The binder covers a largely helical, leucine-rich surface of the Gins51 C-terminal domain-containing protein from Thermofilum, with polar and charged side chains scattered among the leucines. All structures here are computed, and every verdict on binding comes from a prediction about the interface, not a measurement.

Target sequence: MSSSQVQSALFRELLSGELEPLERDFYRRVYQAVKEAERSGDKATAELLRNSVKLLFLLRLQKVLRKMAEGKETLPNVTDEEKTVIDFIKGVLSSLGEAPVAVKEQTRLQDLEEKSPETRKEESILVAFLKPYPRIVDRETALGPFKAGDLARIPRRIAEELSRENYVEIIG

Starting binder: MNKKIINKLLEEIFGEMLELMFDNIKLGLEKKGIYMSDKELKKIVDKKFNEDLDDEDDDLDIDEKVDIMNKVYRKIYKRILGEE

Modelled complex:
Amino acid sequence: MSSSQVQSALFRELLSGELEPLERDFYRRVYQAVKEAERSGDKATAELLRNSVKLLFLLRLQKVLRKMAEGKETLPNVTDEEKTVIDFIKGVLSSLGEAPVAVKEQTRLQDLEEKSPETRKEESILVAFLKPYPRIVDRETALGPFKAGDLARIPRRIAEELSRENYVEIIG
Amino acid sequence: MNKKIINKLLEEIFGEMLELMFDNIKLGLEKKGIYMSDKELKKIVDKKFNEDLDDEDDDLDIDEKVDIMNKVYRKIYKRILGEE
Repeated sequence: MSSSQVQSALFRELLSGELEPLERDFYRRVYQAVKEAERSGDKATAELLRNSVKLLFLLRLQKVLRKMAEGKETLPNVTDEEKTVIDFIKGVLSSLGEAPVAVKEQTRLQDLEEKSPETRKEESILVAFLKPYPRIVDRETALGPFKAGDLARIPRRIAEELSRENYVEIIG
Repeated sequence: MNKKIINKLLEEIFGEMLELMFDNIKLGLEKKGIYMSDKELKKIVDKKFNEDLDDEDDDLDIDEKVDIMNKVYRKIYKRILGEE
């Protein structure tokens, strides 16, 4: 991988409103070229390569984001590395539009656990997490862990406690 | 709103892209043995932006900002760093 190959890819990406084809291993090869330039003491080439690939990645990411804002869900020519980032972004955006998939209660092994005749689902309310919060184990329910911005339906008792400490905002 | 959140991400990315484009131009010049201060380089970049603007365009959305930035960078890049 040469500096001019990265510059050519960058220039093609700048000319197009669509994602241009990249070789499957493009990012891996650039990383290898950076390491080779550093090993040979060619810091200028290494820095130019790193800066150029960051710019190329961001140019491609902005195209993805623009298409997602237009409601398009698939894009041609994404690399595996880019697909991973895109899937993460889609997952976050989906969770903001609806309650995240909380850890569902599971039927426990019957021989290790009993069920009370009075066991029933506690009243639950929808909250938005303002701060990260670790996994909660409450009775037969396991919740979280949660990140700031997560939506979850949690037991009212827990929601009120966390709201008092500014960990959540109760939505209803 | 996914659209509102995506547009906010685009604004943040736009700022990062501007910084990387400026640095990329500077690094390319240095690789060719051309050294200039950030102030001198900013004047050149700003001049190219003004050549591509018809009078003051104050109400640009993020998509228009990105398109202008890409156009200006292509012009500078072709002269300094690149080949097609």

The binder lays its first and third helices against the target. Substitutions are always in the binder, and each design is compared with the baseline, the best so far.

The first design has isoleucine in place of Leu10, glutamine in place of Leu81 and lysine in place of Glu83. Leu10 lies against target Gln62, Leu65 and Arg66; the other two only graze the target. Predicted binding is about the same. The binder shifts and Ile10 keeps only Leu65, suggesting that another aliphatic side chain can serve here.

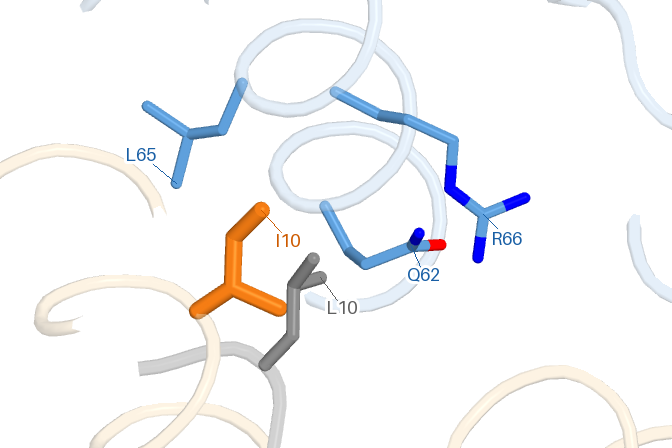
Isoleucine in place of Leu10 beside target Gln62, Leu65 and Arg66, with the old side chain gray, the new one orange and target residues blue. Dashes in these pictures mark polar contacts in a single prediction; the description keeps to bonds found in a majority of the models.

Next come arginine in place of Asn2, aspartate in place of Leu10 and histidine in place of Leu20. Asn2 has no steady partner, while Leu20 meets target Lys54, Leu55 and Leu58 and makes a backbone hydrogen bond with Asn51. This design ranks far worse. Arg2 reaches target Leu93 and His20 adds a bond to Asn51, but His20 loses Leu58 and Asp10 hardly meets its neighbors. Polar groups at two greasy sites are the likely trouble.

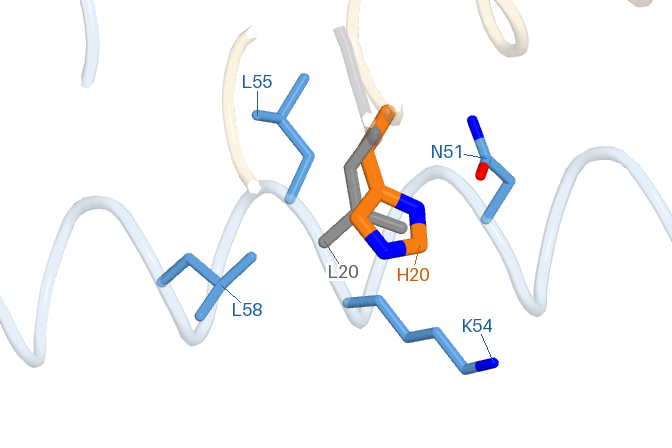
Histidine in place of Leu20, with target Asn51, Lys54, Leu55 and Leu58.

Proline in place of Asp63, which forms a salt bridge with target Arg66, is paired with aspartate in place of the unengaged Glu84. Expected affinity hardly moves. Pro63 still touches Arg66 in a shifted pose, so the salt bridge seems dispensable, perhaps because binder Asp67 supplies another.

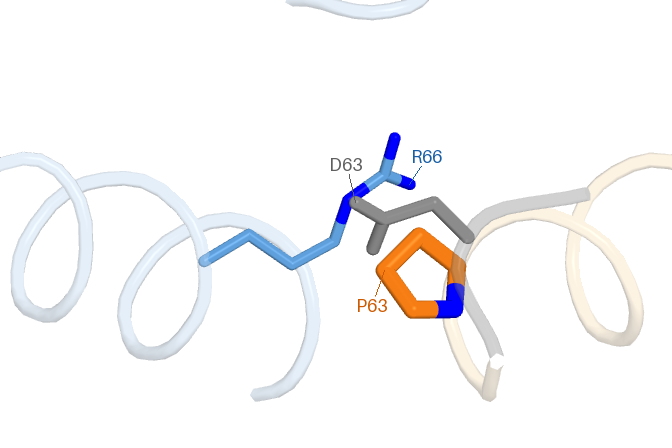
Proline in place of Asp63, beside target Arg66.

The fourth design puts isoleucine in place of Glu16 and tryptophan in place of both Asn24 and Gly28. Asn24 hydrogen-bonds to target Asn51 and Ser52, while Glu16 brushes Leu58 and Gly28 brushes Leu48. It ranks about level with the baseline. Ile16 settles against target Leu58, both tryptophans reach Gln7, and Trp24 keeps a backbone bond with Asn51. The added packing may offset the lost side-chain bonds.

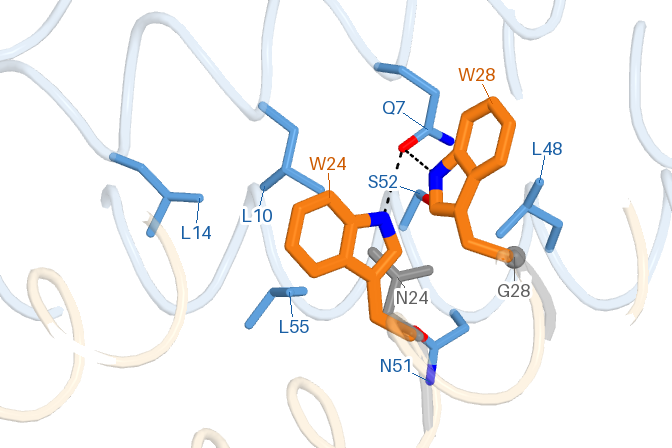
Tryptophan in place of Asn24 and Gly28, near target Gln7, Leu48, Asn51, Ser52 and Leu55.

Glutamine in place of Asn2 and of Leu9 comes with valine in place of Glu16. Of these, only Leu9 has a firm partner, target Leu65. Predicted binding is much weaker. The complex cannot be modelled reliably, so new contacts are unknown, though a polar amide would be a poor match for that leucine.

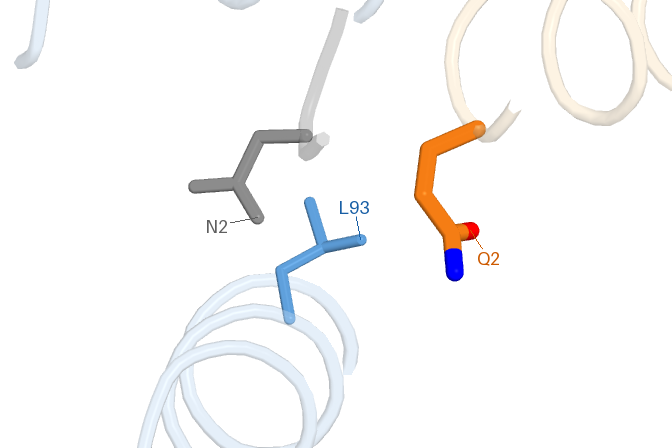
Glutamine in place of Asn2 near target Leu93, with the variant overlaid on the earlier pose.

Another design carries methionine in place of Ile6, arginine in place of Met21 and glutamate in place of Leu27. Ile6 nestles among target Leu65, Met68, Ala69 and Leu93; Met21 touches Leu55; Leu27 meets Glu47, Leu48 and Asn51. The combination is expected to reduce affinity sharply. Again no dependable pose emerges. Two hydrophobic contacts have become charged, and Glu27 could be repelled by target Glu47.

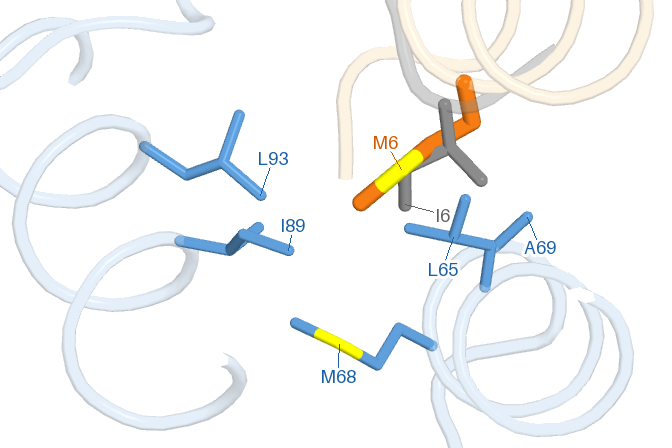
Methionine in place of Ile6, among target Leu65, Met68, Ala69 and Leu93.

At the C-terminus, valine goes in place of both Leu81, which grazes target Gln7, and the free Glu84. This design ranks better and becomes the baseline. The pose shifts: Val81 has no steady partner, but Val84 rests against target Gln7, Ser8 and Phe11, while binder Tyr77 leaves Gln7. Covering the phenylalanine with a nonpolar group may help, although neither valine is tested alone.

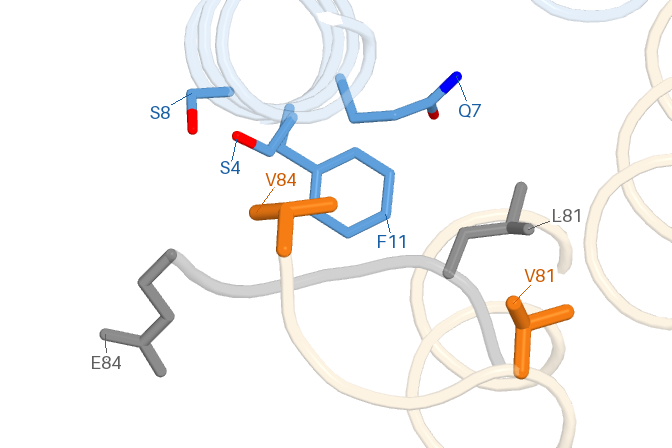
Valine in place of Leu81 and Glu84 near target Gln7, Ser8 and Phe11, with the old binder overlaid on the new pose.

With both valines carried forward, leucine in place of the unengaged Asn2 joins tyrosine in place of Asn24, the partner of target Asn51 and Ser52. The result is expected to be a much weaker binder. Leu2 finds target Leu93, and Tyr24 turns to Gln7, Leu10 and Leu55, while binder Leu20 loses its backbone bond with Asn51. Losing both links to Asn51 may matter, since the tolerated tryptophan design kept backbone bonding there.

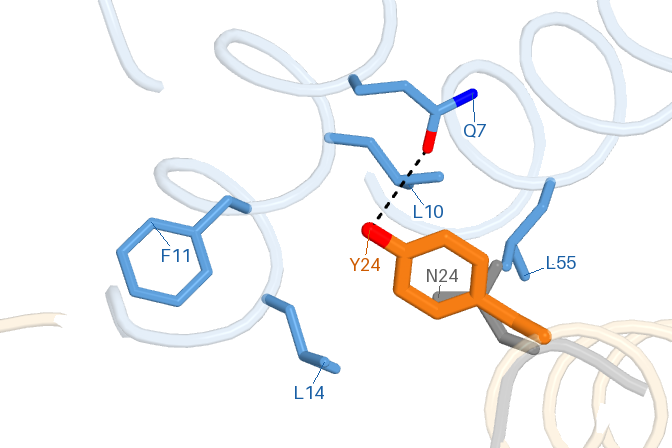
Tyrosine in place of Asn24 near target Gln7, Leu10 and Leu55, with the old binder overlaid on the new pose.

Alanine in place of Leu20 and tyrosine in place of Met21 alter neighbors that both touch target Leu55, with Leu20 also spanning Lys54 and Leu58. The pair is predicted to weaken binding. Ala20 keeps Leu55 and the bond with Asn51 but gives up the other two. Tyr21 adds target Leu14, which apparently does not make up for the lost packing.

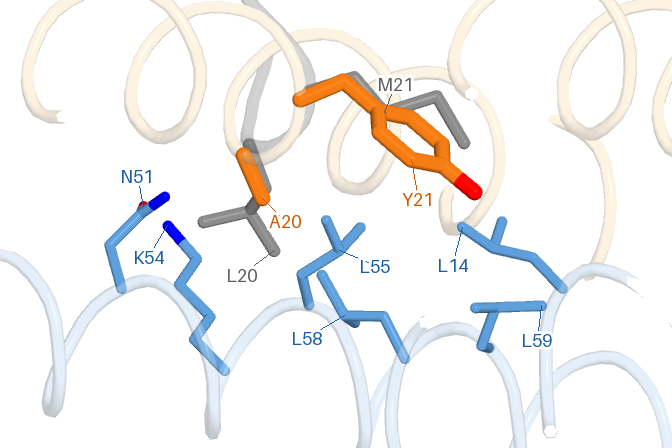
Alanine in place of Leu20 and tyrosine in place of Met21 near target Leu14, Lys54, Leu55 and Leu58, with the old binder overlaid on the new pose.

Isoleucine then goes in place of both Leu9, against target Leu65, and Arg74, against target Leu15. The ranking is essentially unchanged. Ile9 keeps its partner and Ile74 touches target Leu14 and Leu15, so nonpolar carbon may be all these sites need.

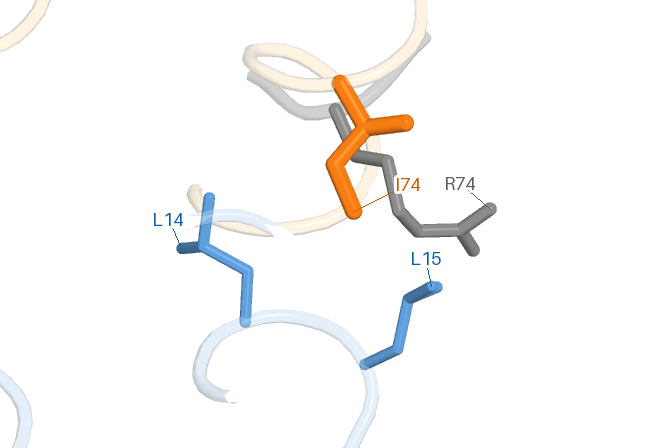
Isoleucine in place of Arg74, beside target Leu14 and Leu15.

Isoleucine in place of Arg74 returns with methionine in place of Leu27, the residue facing target Glu47, Leu48 and Asn51. Predicted binding stays level. Met27 keeps the same partners, as suits a flexible hydrophobic side chain of similar size.

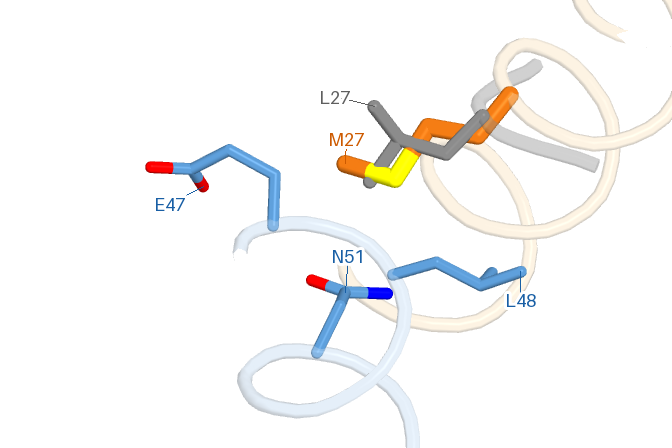
Methionine in place of Leu27, with target Glu47, Leu48 and Asn51.

Serine in place of Met1, which in this baseline touches target Met68 and Leu93, accompanies threonine in place of Asp63, the partner of target Arg66. No real change in affinity is expected. Ser1 loses hold, and Thr63 touches Arg66 without a salt bridge, so neither original interaction looks essential.

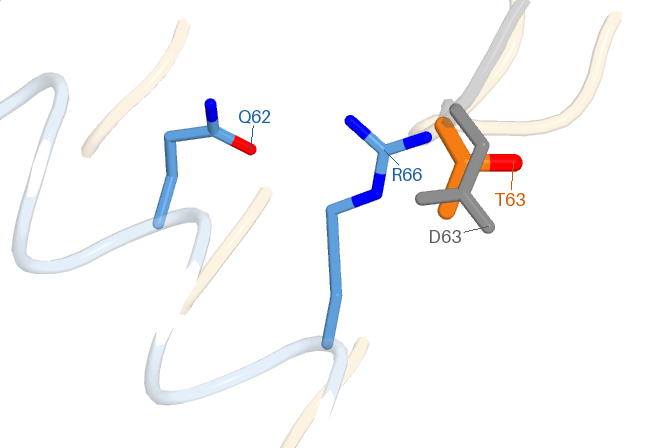
Threonine in place of Asp63, near target Gln62 and Arg66.

Alanine in place of Ile5, which leans on target Leu93, is combined with isoleucine in place of Leu9, next to target Leu65. This design ranks alongside the baseline. Ala5 scarcely reaches Leu93 and Ile9 holds Leu65, suggesting that position 5 contributes little.

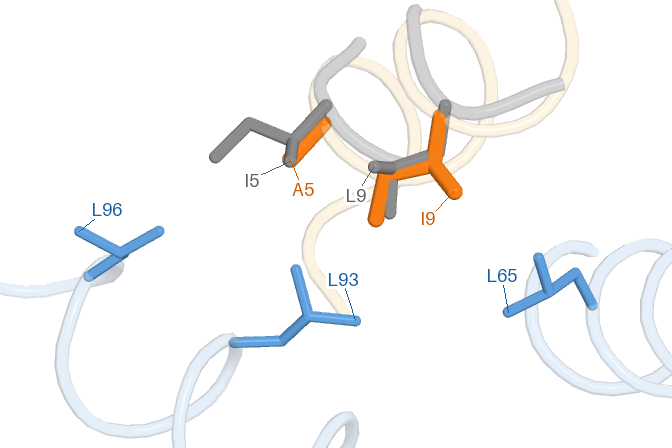
Alanine in place of Ile5 and isoleucine in place of Leu9, with target Leu65, Leu93 and Leu96.

The next design has threonine in place of Gly28, arginine in place of Lys31 and isoleucine in place of Asn70. In the baseline Gly28 grazes target Leu48, Lys31 lies against it, and Asn70 touches target Leu14. Predicted binding is stronger, and all three are carried forward. Arg31 keeps Leu48 and hydrogen-bonds to target Thr45, Ile70 meets target Leu59, and Thr28 makes only glancing contact. The hydrogen bond, the new aliphatic contact and a helix steadied by losing glycine could each contribute.

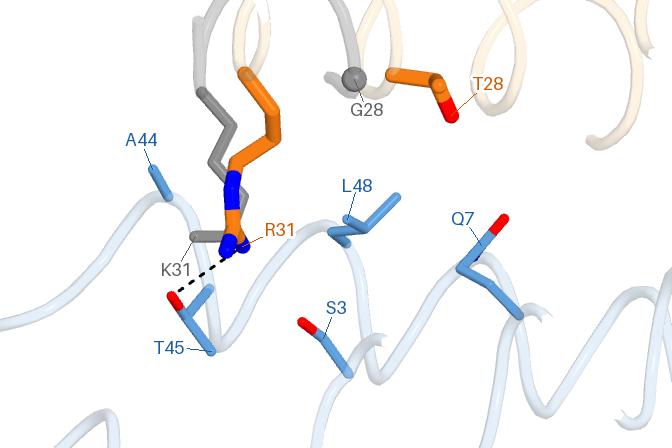
Threonine in place of Gly28 and arginine in place of Lys31, near target Gln7, Thr45 and Leu48.

On this baseline come isoleucine in place of Met21, tyrosine in place of Asn24 and valine in place of Ile68. Met21 now only brushes target Leu55, Asn24 bonds to Asn51 and Ser52, and Ile68 has no steady target partner. The design ranks much worse. The binder shifts, with Ile21 against target Leu55 and Tyr24 reaching Gln7 and Leu48. Tyrosine again abandons the asparagine's bonding partners, though the other substitutions may share the cost.

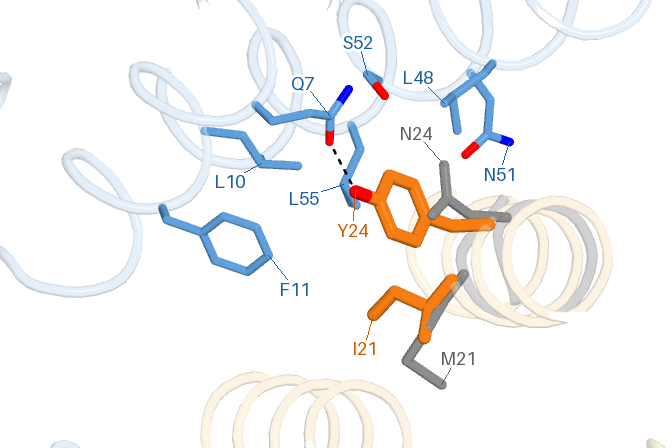
Isoleucine in place of Met21 and tyrosine in place of Asn24 near target Gln7, Asn51, Ser52 and Leu55, with the old binder overlaid on the new pose.

Lysine in place of Met21, near target Leu55, is paired with histidine in place of Lys78, which lies along target Phe11. Together they are predicted to weaken binding greatly. His78 hardly reaches Phe11, and Lys21 still only brushes Leu55. A charge beside that leucine may be costly, but these small contact changes do not explain so large a drop.

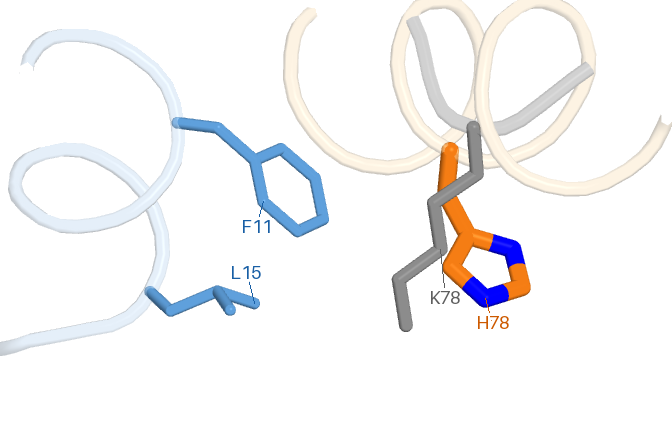
Histidine in place of Lys78, near target Phe11 and Leu15.

The best design overall carries Thr28, Arg31, Ile70, Val81 and Val84. It ranks far better than the start, and its interface is modelled with confidence.

Final binder: MNKKIINKLLEEIFGEMLELMFDNIKLTLERKGIYMSDKELKKIVDKKFNEDLDDEDDDLDIDEKVDIMIKVYRKIYKRIVGEV

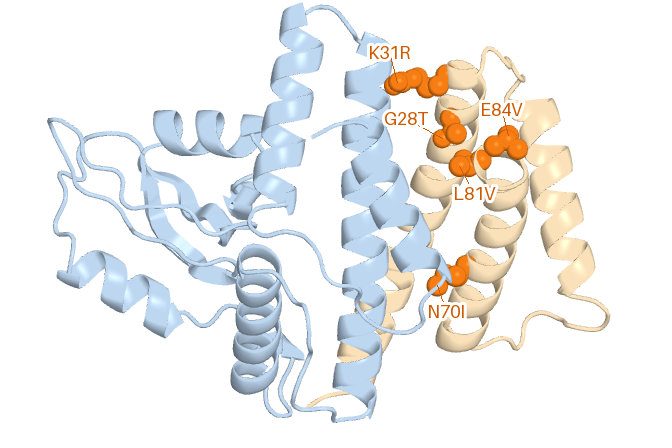
The final complex, with the target pale blue, the binder pale orange and side chains that differ from the start as orange spheres.

The predictions favor a hydrophobic stripe along the binder's first helix: Ile6, Leu9, Leu10, Ile13, Met17 and Leu20 cover target leucines 55, 58, 61, 65 and 93, and Leu27 covers target Leu48. Polar anchors accompany it, with Asn24 bonding to target Asn51 and Ser52, and Arg31 to target Thr45. From the third helix, Ile70 meets target Leu59, Tyr73 and Arg74 cover Leu14, Tyr77 and Lys78 cover Phe11, and Asp67 pairs with Arg66. The terminal valines arrive with a gain, though neither has a steady contact in the final model.

Similar hydrophobic residues are tolerated at binder positions 9, 10 and 27, and positions 1, 5, 63 and 74 appear forgiving. The predictions disfavor polar or charged residues in the stripe, a shortened Leu20, tyrosine at 24 and histidine at 78. Every design replacing Met21 or Asn2 also ranks worse, despite their modest contacts. All these substitutions come in combination, so each warning is an inference.